Reading a nanobody against SecD, one swap at a time

The target is SecD, the preprotein translocase subunit, from Mycobacteriales; the sequence used here may be only one domain of it. SecD belongs to the machinery that helps move proteins across the bacterial membrane.

Target sequence: MTVRPEDVLPDDQSTADFGGTPLRKGTVAAFVRNAQSLEAAREGSPEADELVAALTAAVPQLRAIGVLDVFAPVSPRLRAVVDAAEG

The binder is a nanobody, a single antibody domain that reaches its target mainly through three loops, CDR1, CDR2 and CDR3.

Starting binder sequence: QVQLVESGGGLVQPGGSLRLSCVASGFTGRFLLSNWFRQAPGKEREFVAGVYLSGTGRYYADSVKGRFTVSRDDAKNTVYLQMNSLKPEDTGVYYCKRFPVKRNAWLWGQGTQVTVSS

In silico complex, binder last:
Amino acid sequence: MTVRPEDVLPDDQSTADFGGTPLRKGTVAAFVRNAQSLEAAREGSPEADELVAALTAAVPQLRAIGVLDVFAPVSPRLRAVVDAAEG
Amino acid sequence: QVQLVESGGGLVQPGGSLRLSCVASGFTGRFLLSNWFRQAPGKEREFVAGVYLSGTGRYYADSVKGRFTVSRDDAKNTVYLQMNSLKPEDTGVYYCKRFPVKRNAWLWGQGTQVTVSS
Repeated sequence: MTVRPEDVLPDDQSTADFGGTPLRKGTVAAFVRNAQSLEAAREGSPEADELVAALTAAVPQLRAIGVLDVFAPVSPRLRAVVDAAEG
Repeated sequence: QVQLVESGGGLVQPGGSLRLSCVASGFTGRFLLSNWFRQAPGKEREFVAGVYLSGTGRYYADSVKGRFTVSRDDAKNTVYLQMNSLKPEDTGVYYCKRFPVKRNAWLWGQGTQVTVSS
């Protein structure tokens, strides 16, 4: 049995439940864009600091849907954020 | 309440050394990233050095590479900035800025004055 994107998040909804954890449409895409932006950002810049905070805040949702069980961060900067957010 | 307190600043001659400390109190968790910034009179605050929790990287502004070393002691909740071969242009107020993982917000210290003068 395969799962289609609309089986996970119907087109007429903006959130989906993953084992009791609500997930907003676009959460993974936003994480990817923020991670790519962090890689390009200068260390210590206001942009980098804002991205670190945003990425850190998103990690629990990514864990809840299993993304980090299947994929690992390639970037050392992103890995540091993901590893620290675990707690 | 989490507080960051810098220390170790002072007056030193060119070529001298200072070691700055930034101690976190009121917090028993971990800091993902610990940065040092400095601000000279009439100038904008600038990044100096930073270190990640996992030890994946230490980062330095070009103007301090080879002269400054950032480090951390997690048991003491402290981050250090070893400053060697100091120059007059290193003069300024040095601030630590740290990101505590569980709080998901950046914290600033109050700053410590470093003056490099003959």

Residues are numbered straight along each chain, not by an antibody scheme. Every structure here is computed, and every change in binding is a prediction, not a measurement.

How does the starting design sit? In the model it lies across helices of the target, with a short loop at E43 and G44 on one side. From CDR1, L32 rests on the target's A80, V81 and A84. From CDR2, Y52 hydrogen-bonds to E43 and also touches A80, while L53 meets A84, T56 meets A80 and Y59 meets E43. From CDR3, K97 forms a salt bridge with D49, F99 lies against V52, A53 and T56, V101 touches A84, and W106 covers D49 and V52 while its side chain hydrogen-bonds to the backbone of D49. Two framework residues, F37 and F47, press on the loop at G44, F47 reaching E43 as well. So the surface is mixed: small nonpolar helix residues, with acidic ones among them. Which binder residues can change?

1. Is this binder improved by a swap of L to I at position 33? It appears not; predicted binding worsens greatly, and the starting design remains the running best. L33 sits in CDR1 and has no steady contact with the target. With I33, the model finds no placement it can trust. Both side chains are nonpolar and equal in size, differing only in where they branch, and the contacts don't explain so large a loss.

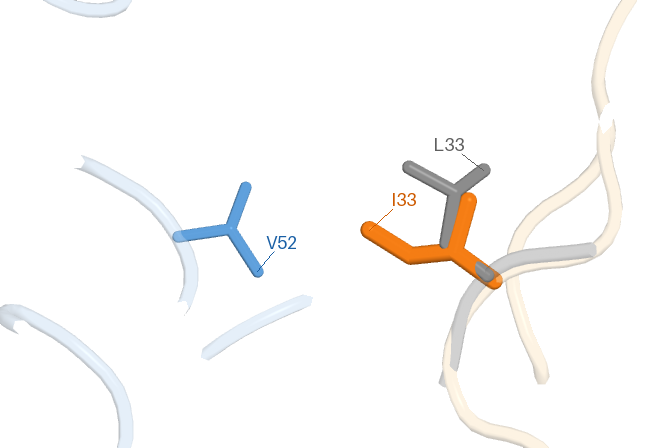
Close-up of L33I near the target's V52, with the old side chain in gray, the new one in orange and the target in blue. The close-ups each come from a single predicted structure, whose polar contacts are dashed; some don't hold up in repeat predictions, and the text doesn't count them.

2. Is binding to the target preserved in the variant with Y to S at position 52? No, it's predicted to be greatly reduced, so the running best is unchanged. Y52, in CDR2, hydrogen-bonds to the target's E43 and lies against E43 and A80. With S52 the complex has no dependable modelled arrangement. Serine keeps a hydroxyl but gives up the ring, so the likely cost is the broad surface that tyrosine offered.

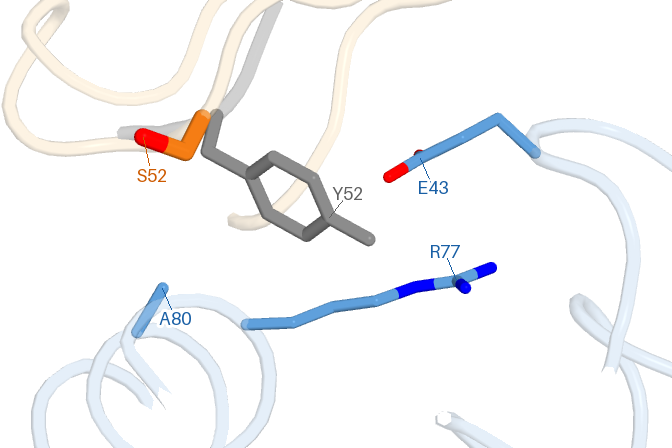
Close-up of Y52S, with the target's E43, R77 and A80.

3. Which better describes the variant with S to T at position 54: a stronger binder than the running best, or a weaker one? A weaker one, by prediction, and the swap is set aside. S54 is a CDR2 residue that only grazes the target's A80. Once it is T54, the predicted complex becomes uncertain. Threonine keeps the hydroxyl and adds a methyl group, so the extra bulk may be unwelcome here, though such a light contact is thin evidence.

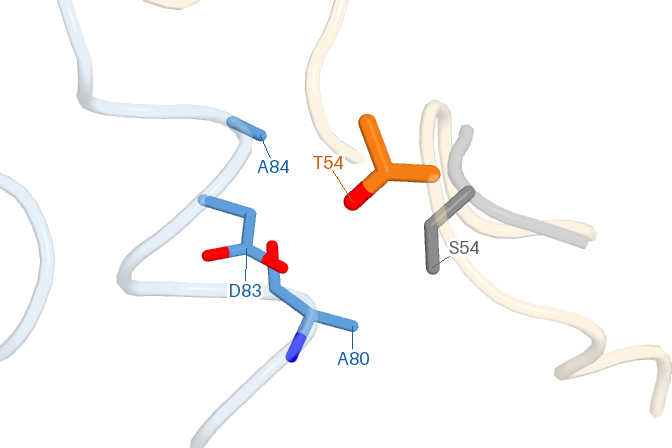
Close-up of S54T, with the target's A80, D83 and A84.

4. Tell me plainly whether W to Q at position 106 helps or harms the binder's binding. Harms, and greatly, according to the prediction; the running best stays as it was. W106, in CDR3, spreads over the target's D49 and V52, and its side chain hydrogen-bonds to the backbone of D49. With Q106 no trustworthy pose emerges. Glutamine can still hydrogen-bond, but it has no aromatic surface, and that is the probable loss.

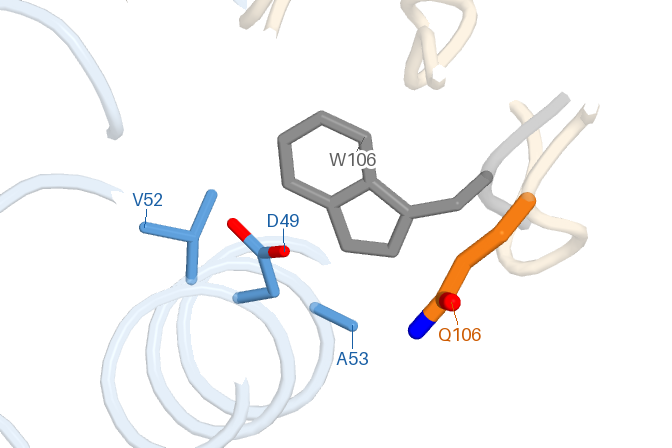
Close-up of W106Q, with the target's D49, V52 and A53.

5. Is this binder improved by a swap of N to V at position 35? It appears not; predicted binding worsens, and N35 is retained in the running best. This CDR1 residue makes only slight contact with the target's G44 and D49. With V35 the model cannot place the binder with confidence. Valine is nonpolar and can't hydrogen-bond through its side chain, so losing asparagine's polarity may matter, even where the direct contact is small.

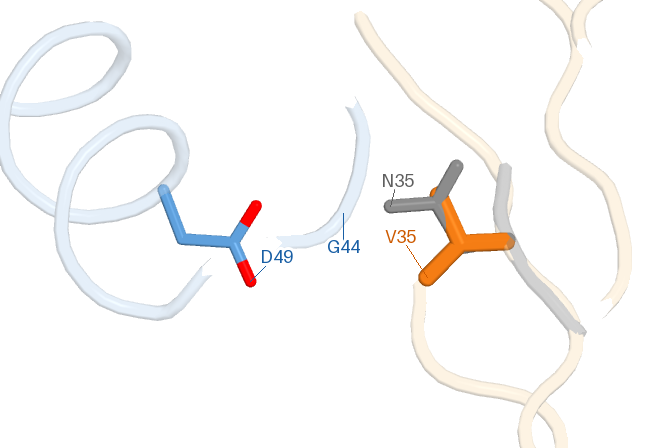
Close-up of N35V, laid onto the earlier design's pose, with the target's G44 and D49.

6. Is binding to the target preserved in the variant with Y to L at position 52? No, the prediction has it much reduced, and the running best keeps its tyrosine. In CDR2, Y52 joins a hydrogen bond to the target's E43 with contact against E43 and A80. L52 leaves the modelled complex unsettled. Leucine is a fair-sized nonpolar residue, but it has neither a ring nor a polar group, so it probably can't replace what tyrosine does beside an acidic residue.

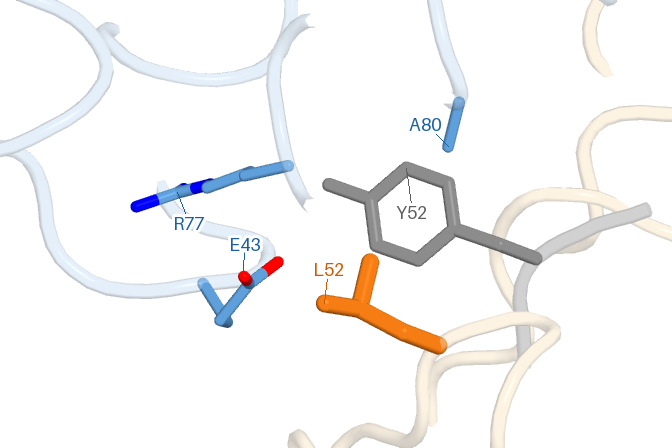
Close-up of Y52L, with the target's E43, R77 and A80.

7. Which better describes the variant with Y to F at position 52: a stronger binder than the running best, or a weaker one? A weaker one, and by a large predicted margin, so Y52 stays. Here the comparison is unusually clean. Phenylalanine keeps the aromatic ring of this CDR2 residue and removes only the hydroxyl, yet the model loses its confident placement. The inference is that a ring alone isn't enough next to the target's E43, and that the polar group also counts.

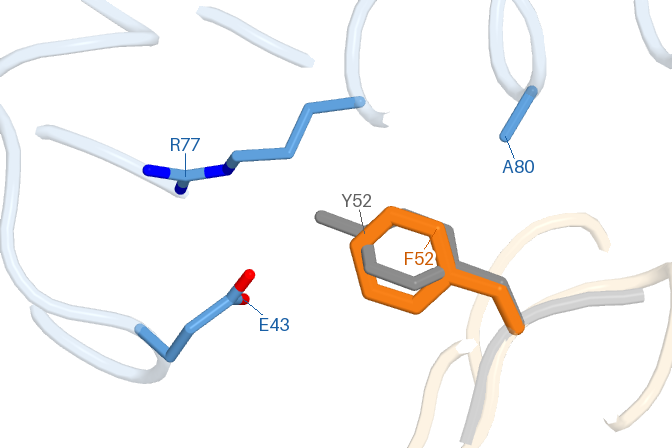
Close-up of Y52F, laid onto the earlier design's pose, with the target's E43, R77 and A80.

8. Tell me plainly whether G to L at position 57 helps or harms the binder's binding. Helps, the prediction says, and L57 is carried forward in a new running best. G57, in CDR2, has no steady contact with the target. L57 lies against the target's P76. Glycine has no side chain to offer, whereas leucine brings a nonpolar one, so the gain plausibly comes from new nonpolar contact with the proline.

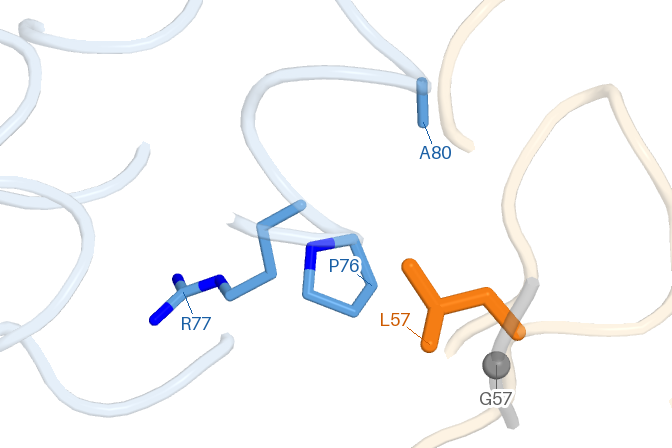
Close-up of G57L, with the target's P76, R77 and A80.

9. Is this binder improved by a swap of W to Y at position 106? It appears not; predicted binding worsens greatly, and the running best, now with L57, is unchanged. W106 in CDR3 covers the target's D49 and V52 and hydrogen-bonds to the backbone of D49. Y106 yields no pose worth relying on. Tyrosine is aromatic and polar too, but smaller, so the position seems to need tryptophan's full size.

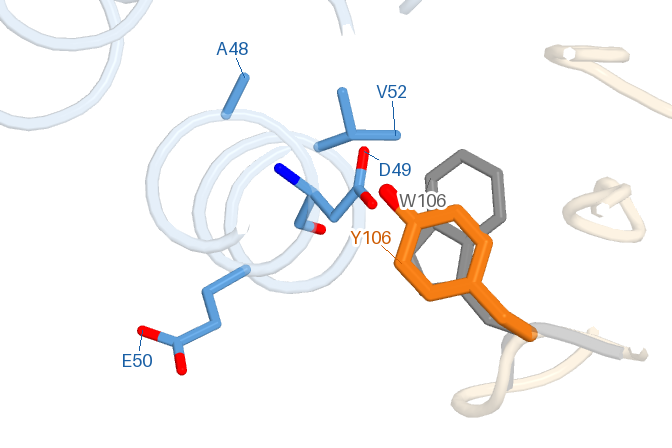
Close-up of W106Y, laid onto the earlier design's pose, with the target's A48, D49, E50 and V52.

10. Is binding to the target preserved in the variant with F to M at position 99? No, it's predicted to be far weaker, and F99 remains in the running best. This CDR3 residue lies against the target's V52, A53 and T56, a largely nonpolar patch of helix. With M99 the model gives no firm position for the binder. Methionine is nonpolar as well, but flexible and without a ring, so the rigid aromatic face is the likely loss.

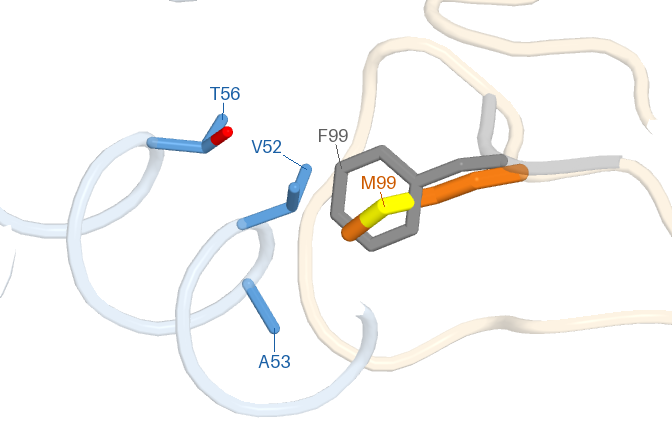
Close-up of F99M, with the target's V52, A53 and T56.

11. Which better describes the variant with Y to R at position 52: a stronger binder than the running best, or a weaker one? A weaker one, with a large predicted drop, so the running best stands. Arginine in CDR2 might look attractive, since its positive charge could pair with the target's E43, which Y52 already hydrogen-bonds. Yet R52 leaves the complex without a confident model. Charge attraction evidently doesn't make up for the lost tyrosine, and the target's own R77 nearby may repel a second positive charge.

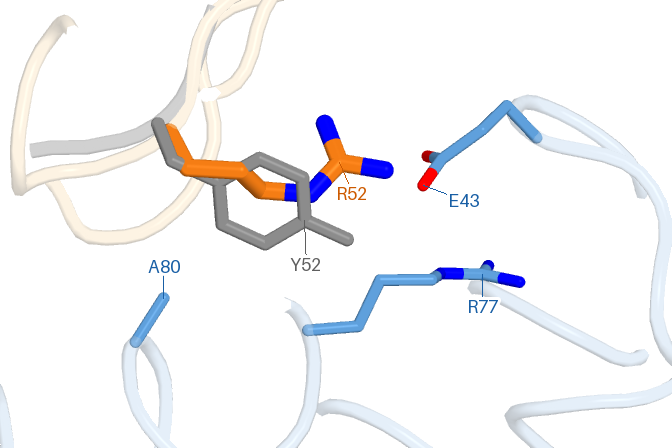
Close-up of Y52R, laid onto the earlier design's pose, with the target's E43, R77 and A80.

12. Tell me plainly whether Y to N at position 52 helps or harms the binder's binding. Harms, with a large predicted loss; the running best keeps Y52. In place of a CDR2 ring that touches the target's E43 and A80 and hydrogen-bonds to E43, asparagine offers a short polar side chain. The modelled interface is no longer well defined. N52 could in principle hydrogen-bond, so its small size and missing ring are the likelier faults.

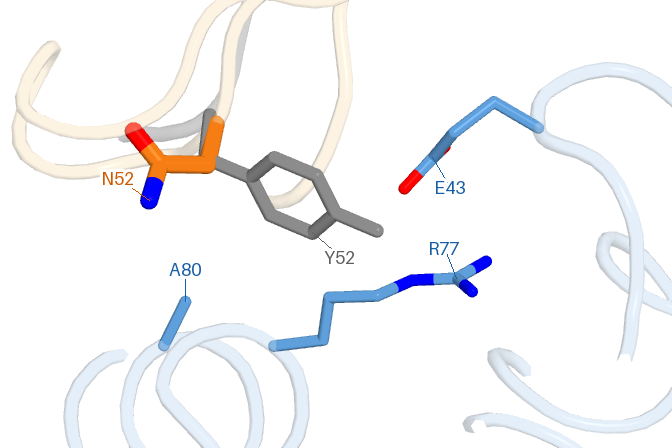
Close-up of Y52N, laid onto the earlier design's pose, with the target's E43, R77 and A80.

13. Is this binder improved by a swap of V to Y at position 101? It appears not; predicted binding worsens greatly, and V101 is kept in the running best. V101, in CDR3, makes a compact nonpolar contact with the target's A84. With Y101 the model can't settle the two proteins together. Tyrosine is much larger than valine, so it may simply be too bulky for this spot.

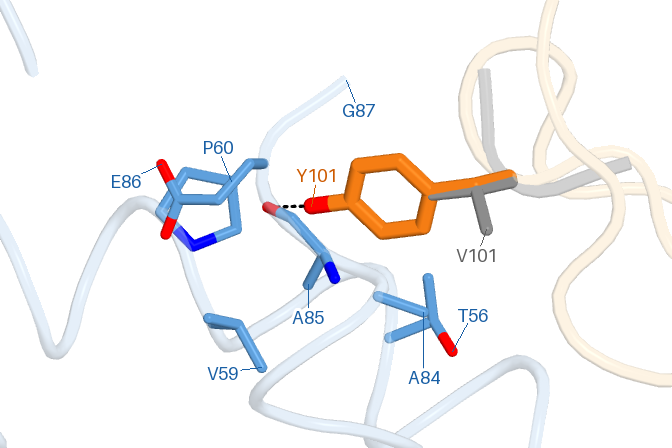
Close-up of V101Y, with the target's T56, V59, P60, A84, A85, E86 and G87.

14. Is binding to the target preserved in the variant with N to D at position 35? No, it's much reduced in the prediction, and the running best retains N35. Asparagine and aspartate are nearly the same size, but aspartate normally carries a negative charge. In CDR1, N35 lightly touches the target's G44 and D49, and D35 leaves no reliable pose. Placing one acid near another, D49, would be expected to cause repulsion.

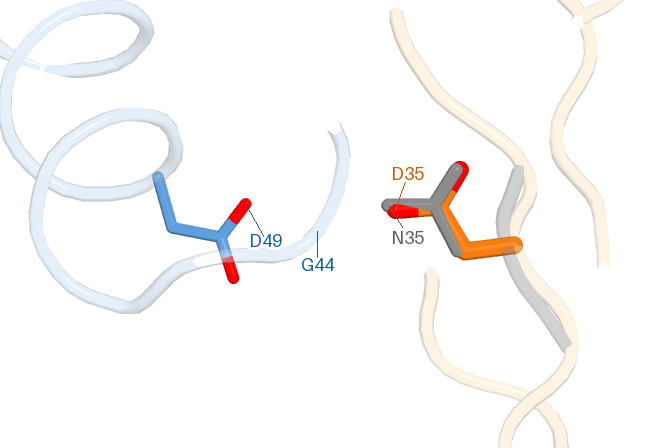
Close-up of N35D, laid onto the earlier design's pose, with the target's G44 and D49.

15. Which better describes the variant with Y to A at position 52: a stronger binder than the running best, or a weaker one? A weaker one, predicted to be far weaker, so nothing is carried forward. Alanine cuts this CDR2 side chain back to a methyl group. That removes both the ring that rests on the target's E43 and A80 and the hydroxyl, and the computed complex loses its definition. The simplest inference is that the side chain itself does important work.

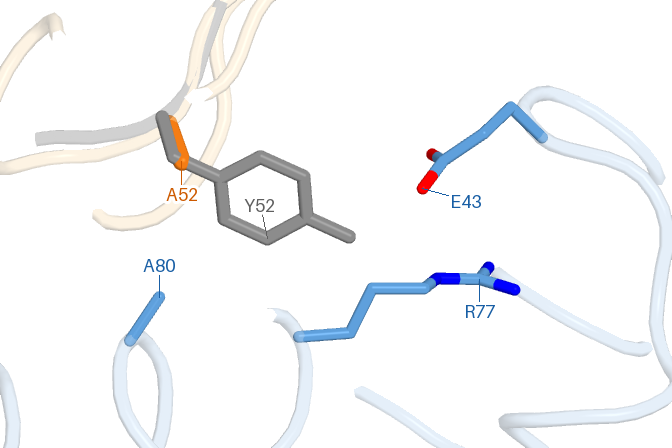
Close-up of Y52A, laid onto the earlier design's pose, with the target's E43, R77 and A80.

16. Tell me plainly whether Y to W at position 52 helps or harms the binder's binding. Helps, by prediction, and W52 joins L57 in the new running best. Y52 touches the target's E43 and A80 and hydrogen-bonds to E43. W52 keeps its place against E43 and reaches R77 instead of A80, though no hydrogen bond is seen in this model. Tryptophan is a larger aromatic that still carries a polar N–H, which may be why it suits a site between charged residues.

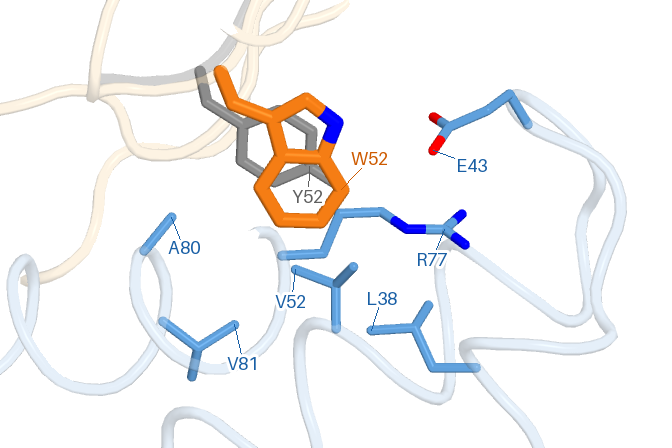
Close-up of Y52W, with the target's L38, E43, V52, R77, A80 and V81.

17. Is this binder improved by a swap of W to R at position 106? It appears not; predicted binding worsens greatly, and the running best keeps W106. In CDR3, the tryptophan covers the target's D49 and V52 and hydrogen-bonds to the backbone of D49. Arginine could be drawn to D49's negative charge, yet R106 gives no confident arrangement. The likely shortfall is the broad aromatic surface, which a charge doesn't replace.

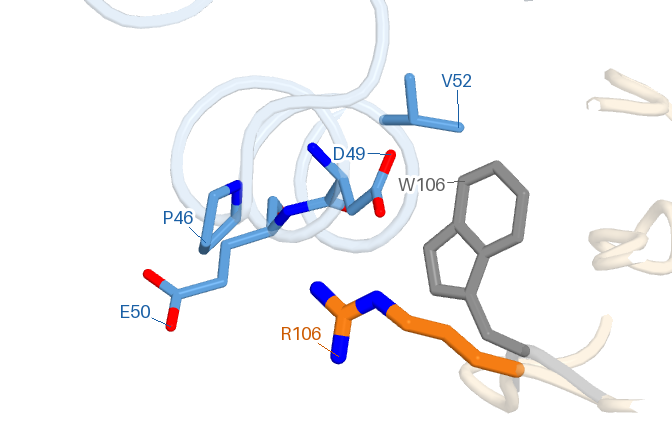
Close-up of W106R, laid onto the earlier design's pose, with the target's P46, D49, E50 and V52.

18. Is binding to the target preserved in the variant with P to L at position 100? Preserved and improved, in the prediction, and L100 is added to W52 and L57 in the running best. P100 sits in CDR3 between F99 and V101, both of which touch the target, but it makes no steady contact itself. Neither does L100. The contacts therefore don't explain the gain. Leucine lacks proline's rigid ring, so an effect on the loop's shape is possible, but it isn't shown.

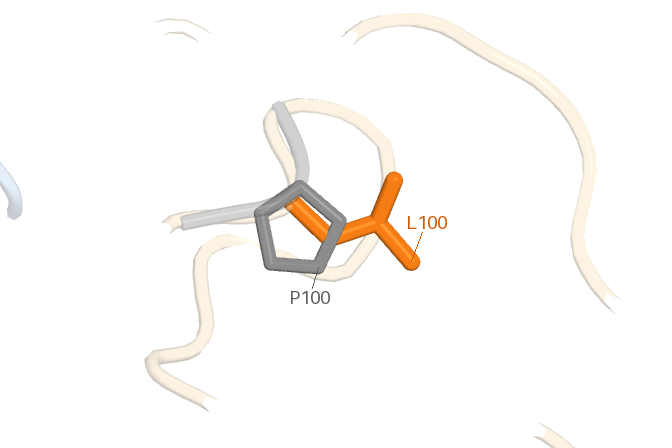
Close-up of P100L, where no target residue is near enough to be drawn.

19. Which better describes the variant with L to M at position 32: a stronger binder than the running best, or a weaker one? A weaker one, by prediction, so L32 stays. This CDR1 leucine rests on the target's A80, V81 and A84. M32 holds V81 and A84 but trades A80 for V52, while the binder's W52 picks up contact with A80. The interface is rearranged rather than lost, and the contacts alone don't show why it should be weaker.

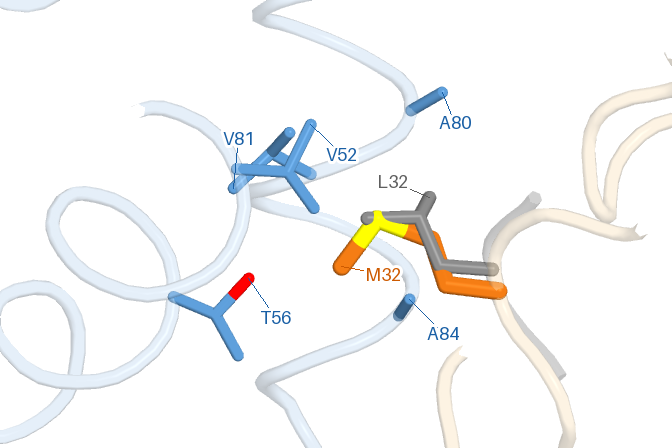
Close-up of L32M, with the target's V52, T56, A80, V81 and A84.

The best design overall is therefore the one with W52, L57 and L100, predicted to bind far better than the start.

Final binder sequence: QVQLVESGGGLVQPGGSLRLSCVASGFTGRFLLSNWFRQAPGKEREFVAGVWLSGTLRYYADSVKGRFTVSRDDAKNTVYLQMNSLKPEDTGVYYCKRFLVKRNAWLWGQGTQVTVSS

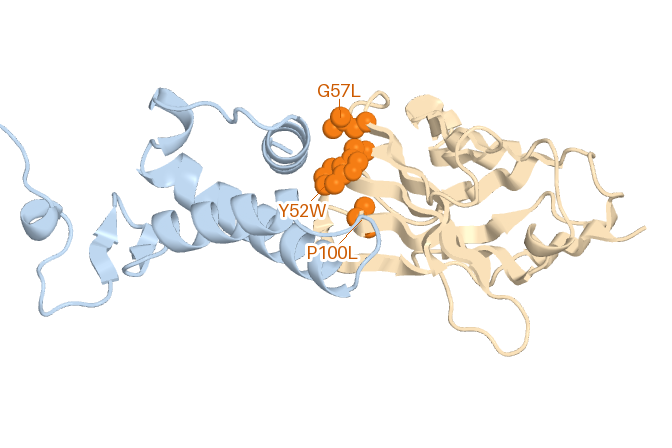
The whole final complex, with the target in pale blue, the binder in pale orange and the side chains changed from the start as orange spheres.

What does this target want from a binder? The final model, held with moderate confidence, keeps most of the starting interface. K97 still pairs with the target's D49, W52 now shows a hydrogen bond to E43 beside its contact with R77, and L57 touches both P76 and R77. R30 also appears, its side chain hydrogen-bonding to the backbone of D83 and A84.

At position 52, beside E43 and R77, the predictions favor a large aromatic with a polar group: tyrosine serves, tryptophan does better, and S, L, F, R, N and A all fall far behind. At position 106, over D49 and V52, they favor tryptophan; Q, Y and R each fail, so neither polarity, a smaller ring nor a positive charge is enough. At position 99, against V52, A53 and T56, phenylalanine is preferred to methionine. At position 101, by A84, compact valine is preferred to bulky tyrosine.

Position 57 rewards a nonpolar side chain that can reach P76, at least as leucine. Position 32 favors leucine over methionine, and position 35 favors neutral, polar asparagine over valine and, more strongly, over aspartate, which brings a negative charge near D49. K97 was never varied, but its salt bridge with that same acid makes it a sensible residue to keep.

Some lessons carry more doubt. Positions 33 and 100 have no steady contact with the target, yet L33I is predicted to harm and P100L to help, so a residue away from the interface isn't automatically free to change. Position 54 seems to prefer serine to threonine, on slight evidence. Overall, the predictions favor filling open nonpolar ground, keeping the large aromatics that also offer a polar group, and avoiding added negative charge near D49 or extra bulk near A84.